Designing a nanobody against mouse FKBP14

The target is the PPIase FKBP-type domain of mouse peptidyl-prolyl cis-trans isomerase FKBP14.

Target sequence: GDLMLVHYEGYLEKDGSLFHSTHKHNNGQPVWFTLGILEVLKGWDQGLKGMCVGEKRKLTVPPALGYGKEGKGKIPPESTLIFNIDLLEIR

Starting nanobody, numbered sequentially along the chain: EVQLVESGGGLVQPGGSLRLSCAASGFTFSNYNMGWFRQAPGQEREFVALITRLFGKEDYSDSAKGRFTISRDNAKNTVYLQMNSLKPEDTGVYFCAARRTYRGGRLASGYEYWGQGTQVTVSS

The two are predicted to dock like this:
Amino acid sequence: GDLMLVHYEGYLEKDGSLFHSTHKHNNGQPVWFTLGILEVLKGWDQGLKGMCVGEKRKLTVPPALGYGKEGKGKIPPESTLIFNIDLLEIR
Amino acid sequence: EVQLVESGGGLVQPGGSLRLSCAASGFTFSNYNMGWFRQAPGQEREFVALITRLFGKEDYSDSAKGRFTISRDNAKNTVYLQMNSLKPEDTGVYFCAARRTYRGGRLASGYEYWGQGTQVTVSS
């Protein structure tokens, strides 16, 4: 239920390609979201529990906790995703 | 100044298709969840679809599921609604809307910015 402010980068595990970066694709601005309510990927809701302000965490998100068999946009079906996440603030 | 400008509405026969677009400006588009609502004459504005700002997760009303597809393009600051298999009961003014928060995202009262709407008429 906590509101979190993060910077992140997301990569496809298979080829290392970047699909999103808050530094590049969000005008350098971090994003905020509420943890635990499925606003974000399941892998984020599970993987970011207990994260502390100032912590940097790397998540490996399997397809079942990400975009599954369907994929989405630039994310192919059955993709494992790598996220580097920097927690700036909890509210 | 925030602007949301809908386009793509029109007159179409039952079973037809339309693609609505909503061009956004005046705010950081990628930080907002985007929604489509519609309003028929004499009725309250009703939720149609939502796409989240993070990861593009989609949510649909029961009437839209299987027929409508919401999508967004953050590079173009635009949200879309592809409407297939249109029925006369889909007739109304379609509004694009933006909100920062996700909880209660089907509720019109949580949306901060609204477009002026585009008319969709489904009639033989």
């Amino acid at each position: 239920g906590d509101l979190m402010l993060v910077h992140y980068e997301g990569y496809l595990e298979k080829d290392g390609s970047l699909f999103h970066s808050t530094h590049k694709h969000n005008n350098g601005q971090p994003v905020w979201f509420t943890l635990g309510i499925l606003e974000v990927l399941k892998g984020w809701d599970q993987g970011l529990k207990g994260m502390c302000v100032g912590e940097k965490r790397k998540l490996t998100v399997p397809p079942a906790l990400g975009y599954g068999k369907e994929g989405k946009g630039k994310i192919p079906p059955e993709s494992t995703l790598i996220f580097n996440i920097d927690l700036l603030e909890i509210r | 100044e925030v602007q949301l400008v809908e386009s793509g509405g029109g007159l179409v026969q039952p079973g037809g298709s339309l693609r609505l677009s909503c061009a956004a400006s005046g705010f950081t588009f990628s930080n907002y969840n985007m929604g489509w609502f519609r309003q028929a004459p004499g009725q309250e504005r009703e939720f149609v679809a939502l796409i989240t700002r993070l990861f593009g997760k989609e949510d649909y009303s029961d009437s839209a599921k299987g027929r409508f597809t919401i999508s967004r393009d953050n590079a173009k600051n635009t949200v879309y609604l592809q409407m297939n298999s249109l029925k006369p009961e889909d007739t109304g003014v379609y509004f694009c809307a933006a909100r920062r928060t996700y909880r209660g995202g089907r509720l019109a009262s949580g949306y901060e910015y609204w477009g002026q709407g585009t008319q969709v008429t489904v009639s033989s």

All structures and binding changes here are computed predictions, not measurements.

What happens when the starting nanobody takes N31V+F55V? The pair is predicted to weaken binding greatly, and the model cannot place the binder reliably. Binder N31, in CDR1, only grazes the target, but F55, in CDR2, nestles against target V40, L41, W44, Y67 and F83. Valine may be too short for this hydrophobic pocket.

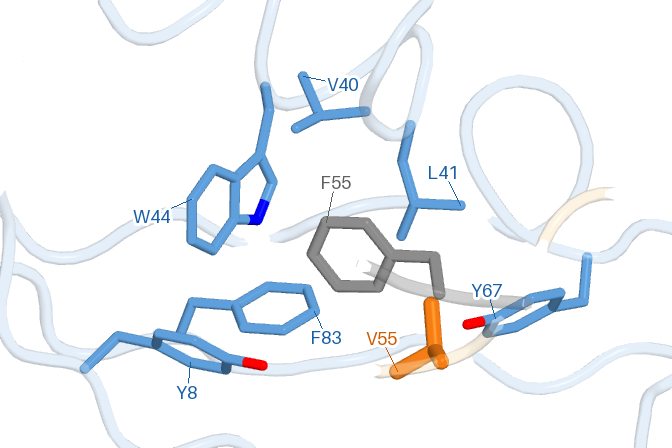
F55V laid onto the earlier pose near target V40, L41, W44 and Y67, with the old side chain gray, the new one orange and target residues blue. Here and below, any dashes link polar atoms that lie close in one sampled model; the discussion ignores those that don't recur across predictions.

How does S30G+T52Q+L54M fare? It is inferior to the start by the score, with no dependable pose. Glycine removes the hydroxyl of binder S30, a residue that hydrogen-bonds to target N26. In CDR2, glutamine adds bulk near target E39, and flexible methionine replaces a leucine lying against target V31, F33 and V40. Any of these could be responsible.

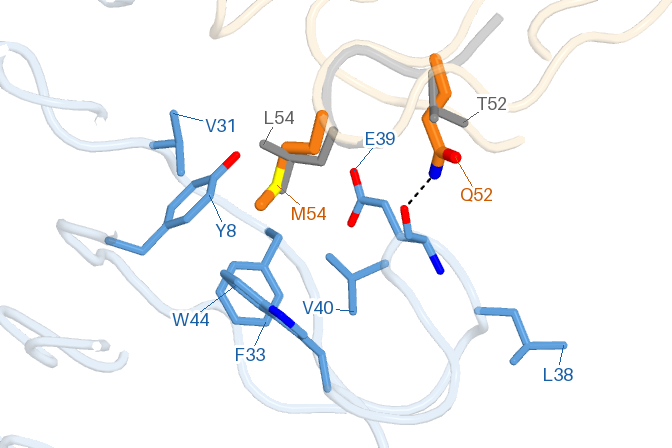
L54M+T52Q beside target V31, F33, E39 and V40.

What about changing two CDR2 neighbors with L54Y+F55S? This design is expected to be a far weaker binder, and its placement is uncertain. Both original side chains meet hydrophobic target surface. Small, polar serine probably leaves the pocket at target W44 unfilled, while tyrosine may crowd the leucine's site.

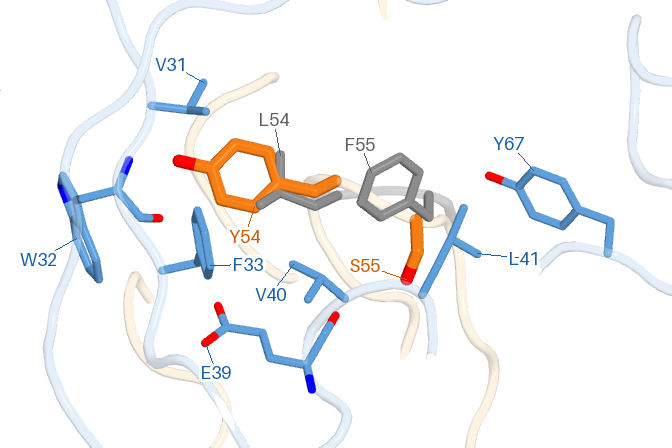
L54Y+F55S laid onto the earlier pose, with target V31, F33, V40 and Y67.

Where does N33R+T52G+Y102R lead? By the score it is far inferior, and no clear pose emerges. In the start, binder N33 and T52 brush target E39, while Y102 in CDR3 rests on target I37 and E39. Arginines might seem suited to a nearby glutamate, but any attraction apparently fails to offset the other changes, including the loss of the aromatic ring.

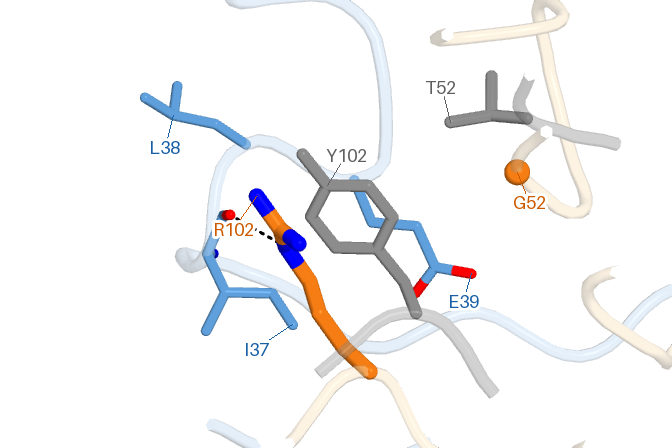
T52G+Y102R near target I37, L38 and E39.

How does the binder respond to F55L+T101S? Binding is predicted to weaken sharply, leaving no trustworthy pose. Leucine keeps binder position 55 hydrophobic, though smaller, and binder T101 only skims target W32. The contacts do not explain so large a drop.

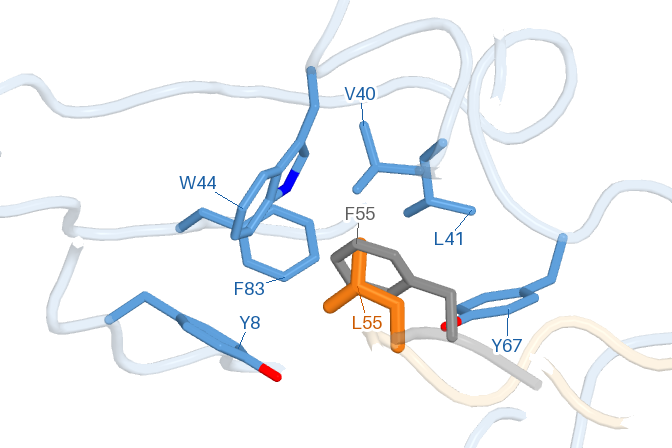
F55L among target Y8, V40, L41, W44, Y67 and F83.

What does K57W+T101L do? A much weaker binder is expected, and the model settles on no arrangement. Binder K57, in CDR2, hydrogen-bonds to the backbone of target L38 and V40. Bulky tryptophan may fit poorly there, although its effect cannot be separated from that of T101L.

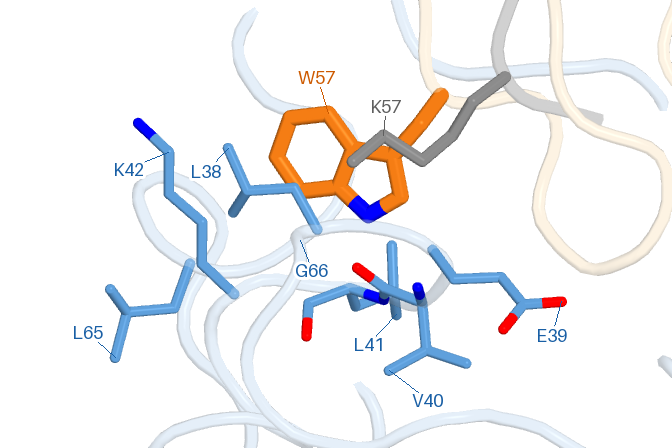
K57W beside target L38, E39, V40 and L41.

And N33K+L54W? This pair is far inferior by the score, without a reliable pose. Lysine could in principle pair with target E39, but tryptophan may be too large for the space that binder L54 occupies against target V31, F33 and V40.

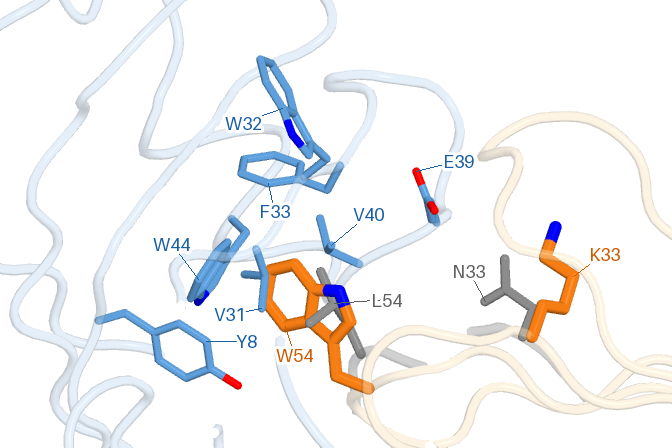
N33K+L54W near target V31, F33, E39 and V40.

What follows from R53V+Y102H? The mutations are predicted to weaken binding greatly, and the new contacts are uncertain. Binder R53 lies against target W32 and F33, hydrogen-bonds to the W32 backbone and forms a salt bridge with target E39. Valine cannot keep that bridge, and histidine offers target I37 less hydrophobic surface than tyrosine. Which change matters is unresolved.

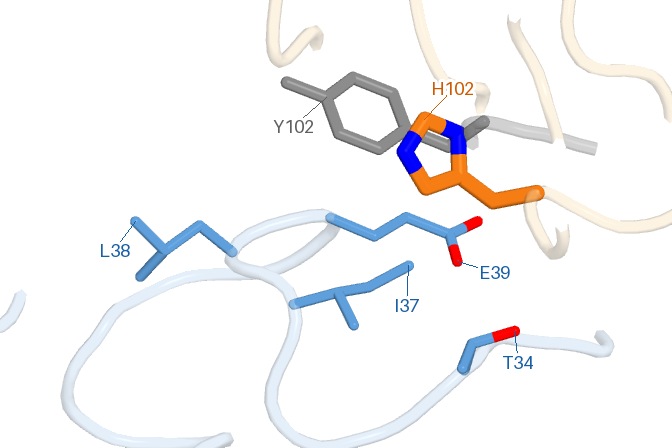
Y102H beside target T34, I37, L38 and E39.

How does S30R+F55Y compare with the start? It is expected to be a far weaker binder and cannot be placed with confidence. Tyrosine adds just a hydroxyl to binder F55, but burying that group in a hydrophobic pocket may be costly. Arginine may also disturb the hydrogen bond to target N26.

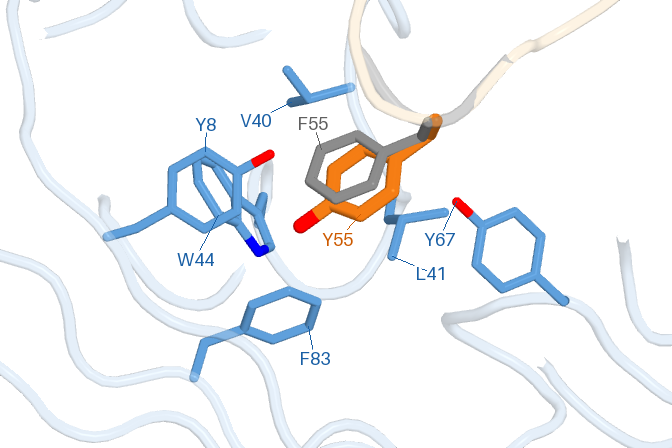
F55Y laid onto the earlier pose, among target V40, L41, W44, Y67 and F83.

What comes of F55L+K57V? It is predicted to strengthen binding and becomes the current lead. Binder L55 sits against target Y8, V40, L41 and W44 and keeps the backbone hydrogen bond to Y67. Binder V57 trades lysine's hydrogen bonds for packing against target E39, V40 and L41. Elsewhere, binder T52 now presses on target E39, and Y102 gains a hydrogen bond to the backbone of target L38. Since F55L fares badly alongside T101S, the accompanying mutation seems to matter, and compact valine may help the loop settle.

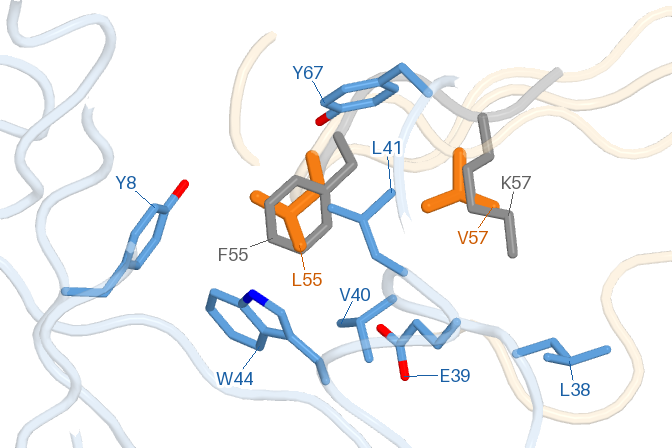
F55L+K57V with target Y8, E39, V40, L41 and W44.

What does adding L54I+A108V+S109E do? The result is superior by the score, so all three mutations join the current lead. Binder I54 meets target V31, F33 and V40, just as leucine does, and CDR3 positions 108 and 109 have no lasting target contact before or after. The contacts leave this gain unexplained.

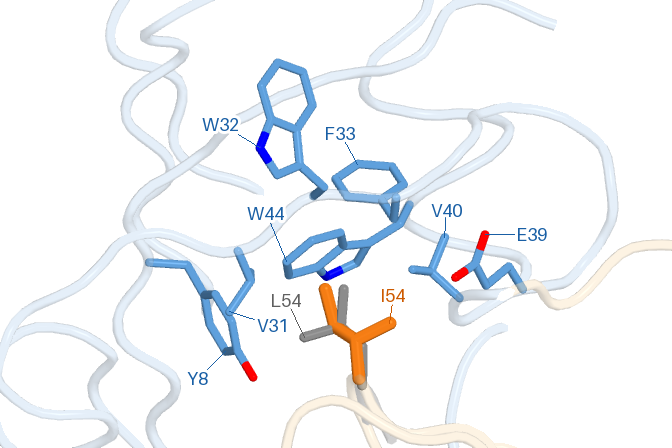
L54I beside target V31, F33 and V40.

How does the current lead take I54K+E58Q+Y102Q? Binding is predicted to weaken greatly, with no dependable pose. Lysine brings a charge to a hydrophobic site, E58Q removes the binder's salt bridge to target K72, and Y102Q removes the ring lying on target I37, L38 and E39. Each is a plausible cost.

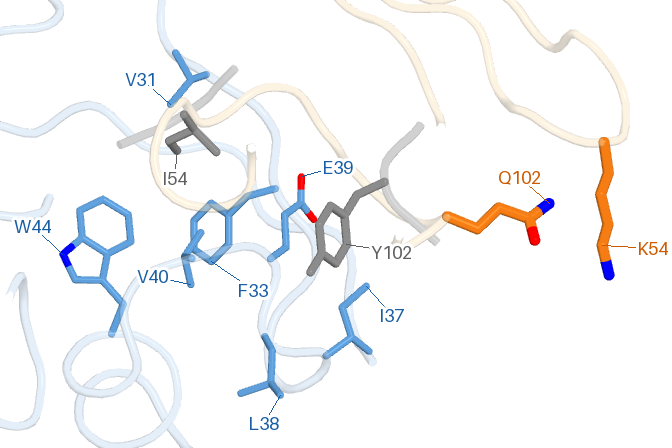
I54K+Y102Q near target V31, F33, I37, L38 and E39.

What about I54Y+R103I? This design is far inferior by the score, and its placement is unclear. Binder R103, in CDR3, only grazes target I37 in the current lead, so suspicion falls more on tyrosine, which may be too large or polar beside target V31, F33 and V40.

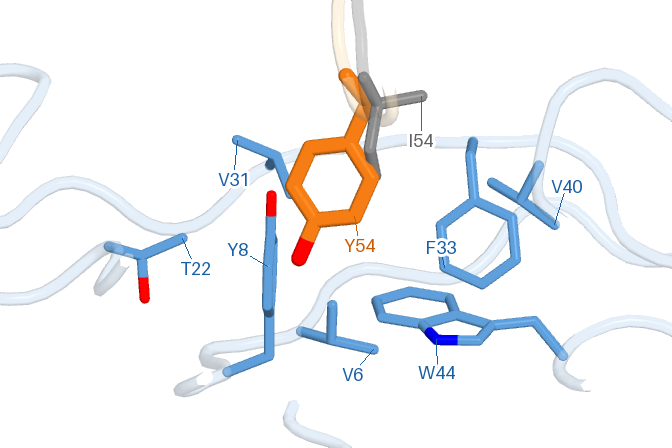
I54Y laid onto the earlier pose, near target Y8, V31, F33 and V40.

Where does S30F+L55V leave the design? It is expected to be a much weaker binder, with no settled pose. Binder S30 has no persistent contact by now, whereas L55 reaches target Y8, V40, L41, W44 and F83. As with F55V, valine may fall short of the pocket, though the new phenylalanine could also interfere.

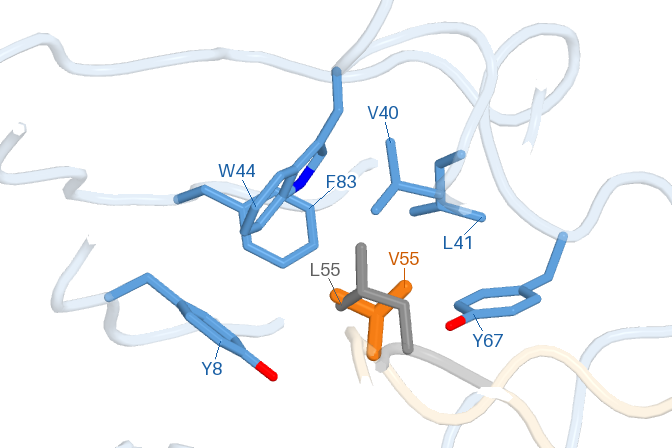
L55V among target Y8, V40, L41, W44 and F83.

What is the effect of R53S+G105R? The pair is predicted to strengthen binding and is carried into the current lead. Serine gives up the binder's salt bridge to target E39 and hydrogen bond to the W32 backbone, and neither S53 nor R105 in CDR3 holds a steady contact, so these positions offer no direct explanation. Neighboring I54, however, now also reaches target Y8, E39 and W44, which suggests that the loop sits more snugly.

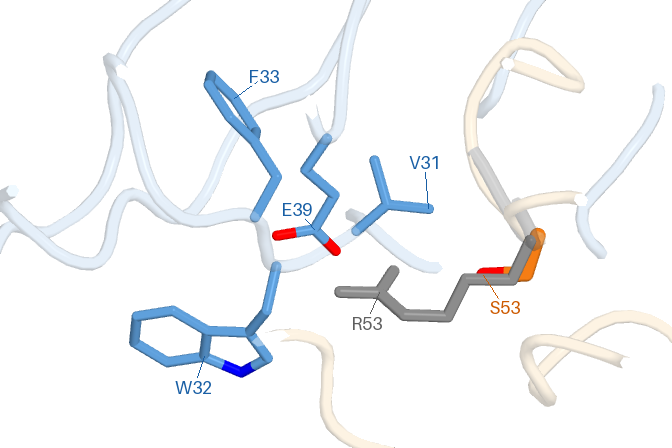
R53S near target V31, W32, F33 and E39.

How does I54T+L55G turn out? By the score it is far inferior, and the model finds no reliable pose. Binder I54 and L55 together cover the hydrophobic surface around target Y8, V40 and W44. Threonine is smaller and more polar, and glycine has no side chain, so much of that packing probably disappears.

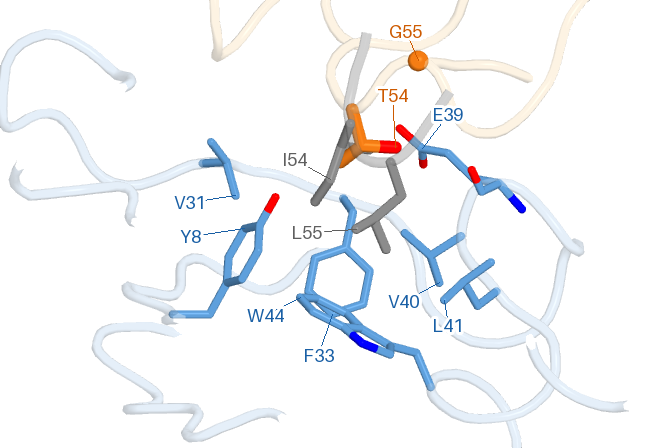
I54T+L55G with target Y8, F33, V40, L41 and W44.

What does N33R+I54F+R103N bring? A far weaker binder is expected. Binder R33 gains a salt bridge to target E39, F54 keeps isoleucine's partners except E39, and N103 still brushes target I37 but no longer G1 or T34. These modest shifts hardly explain the drop, though an aromatic ring at position 54 may strain the fit.

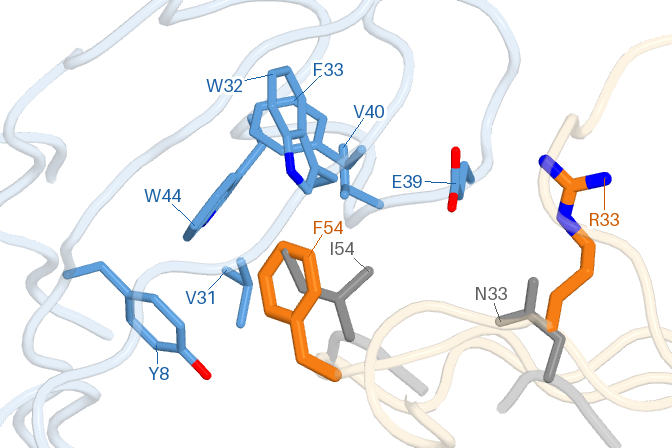
N33R+I54F near target Y8, F33, E39, V40 and W44.

And I51W+Y102M+R103H? These mutations are predicted to weaken binding greatly. Binder W51, in CDR2, gains packing against target K72, H103 stays peripheral, and R105 picks up a hydrogen bond to the backbone of target L38. Binder M102, however, keeps only target E39, losing tyrosine's packing on I37 and L38 and its hydrogen bond. That loss may outweigh the gains.

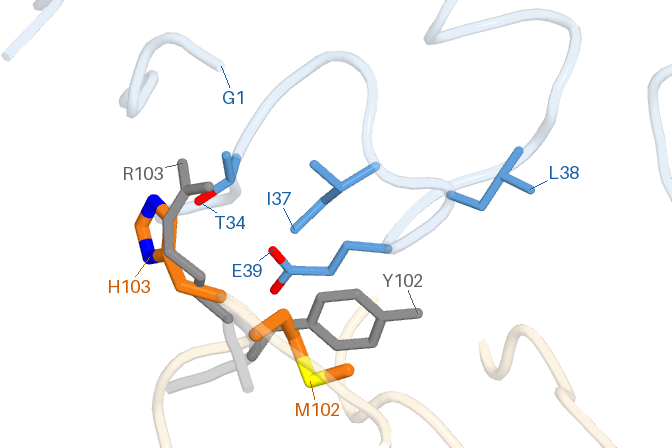
Y102M+R103H beside target T34, I37, L38 and E39.

What happens with L55F+Y102L? The design is far inferior to the current lead by the score. Binder F55 has the same partners as leucine, but L102 retains only target E39. Binder V57 also loses target L41, while R105 gains a hydrogen bond to the backbone of target I37. Losing tyrosine is a likely cost, although the larger residue at 55 may also shift CDR2.

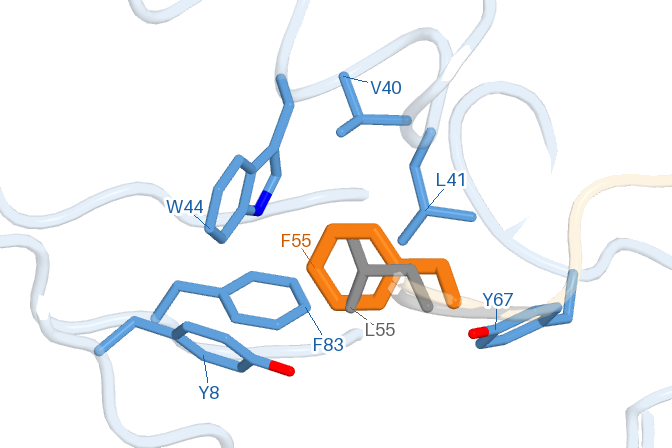
L55F among target Y8, V40, L41, W44, Y67 and F83.

The best design overall carries R53S+L54I+F55L+K57V+G105R+A108V+S109E. It is expected to be a far stronger binder than the start, and its interface is predicted with confidence.

Final sequence: EVQLVESGGGLVQPGGSLRLSCAASGFTFSNYNMGWFRQAPGQEREFVALITSILGVEDYSDSAKGRFTISRDNAKNTVYLQMNSLKPEDTGVYFCAARRTYRGRRLVEGYEYWGQGTQVTVSS

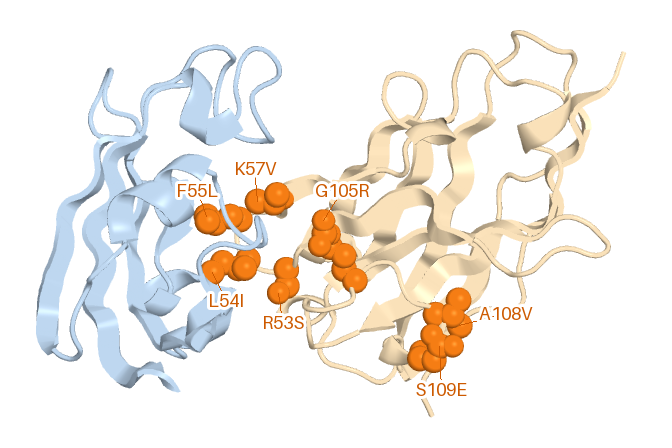
The whole final complex, with the target pale blue, the binder pale orange and side chains that differ from the start as orange spheres.

Against this target, the predictions favor an interface carried by aliphatic side chains in CDR2. Binder I54 covers target V31, F33 and their neighbors, L55 fills the pocket lined by Y8, V40, L41, W44 and F83, and V57 lies along target E39 to L41. Polar contacts surround them: binder T52 hydrogen-bonds to the backbone of target E39, the backbones of binder L55 and G56 bond to target Y67 and K72 respectively, and acidic E58 pairs with target K72. In CDR3, they favor tyrosine at 102, which spans target I37 to E39 and hydrogen-bonds to the L38 backbone.

The predictions disfavor designs with aromatic or polar residues at binder position 54, very small or polar residues at 55, tryptophan at 57, or any tested replacement for Y102. A salt bridge to target E39 appears neither necessary nor sufficient. Because every design changes several residues at once, these preferences are inferences from combinations.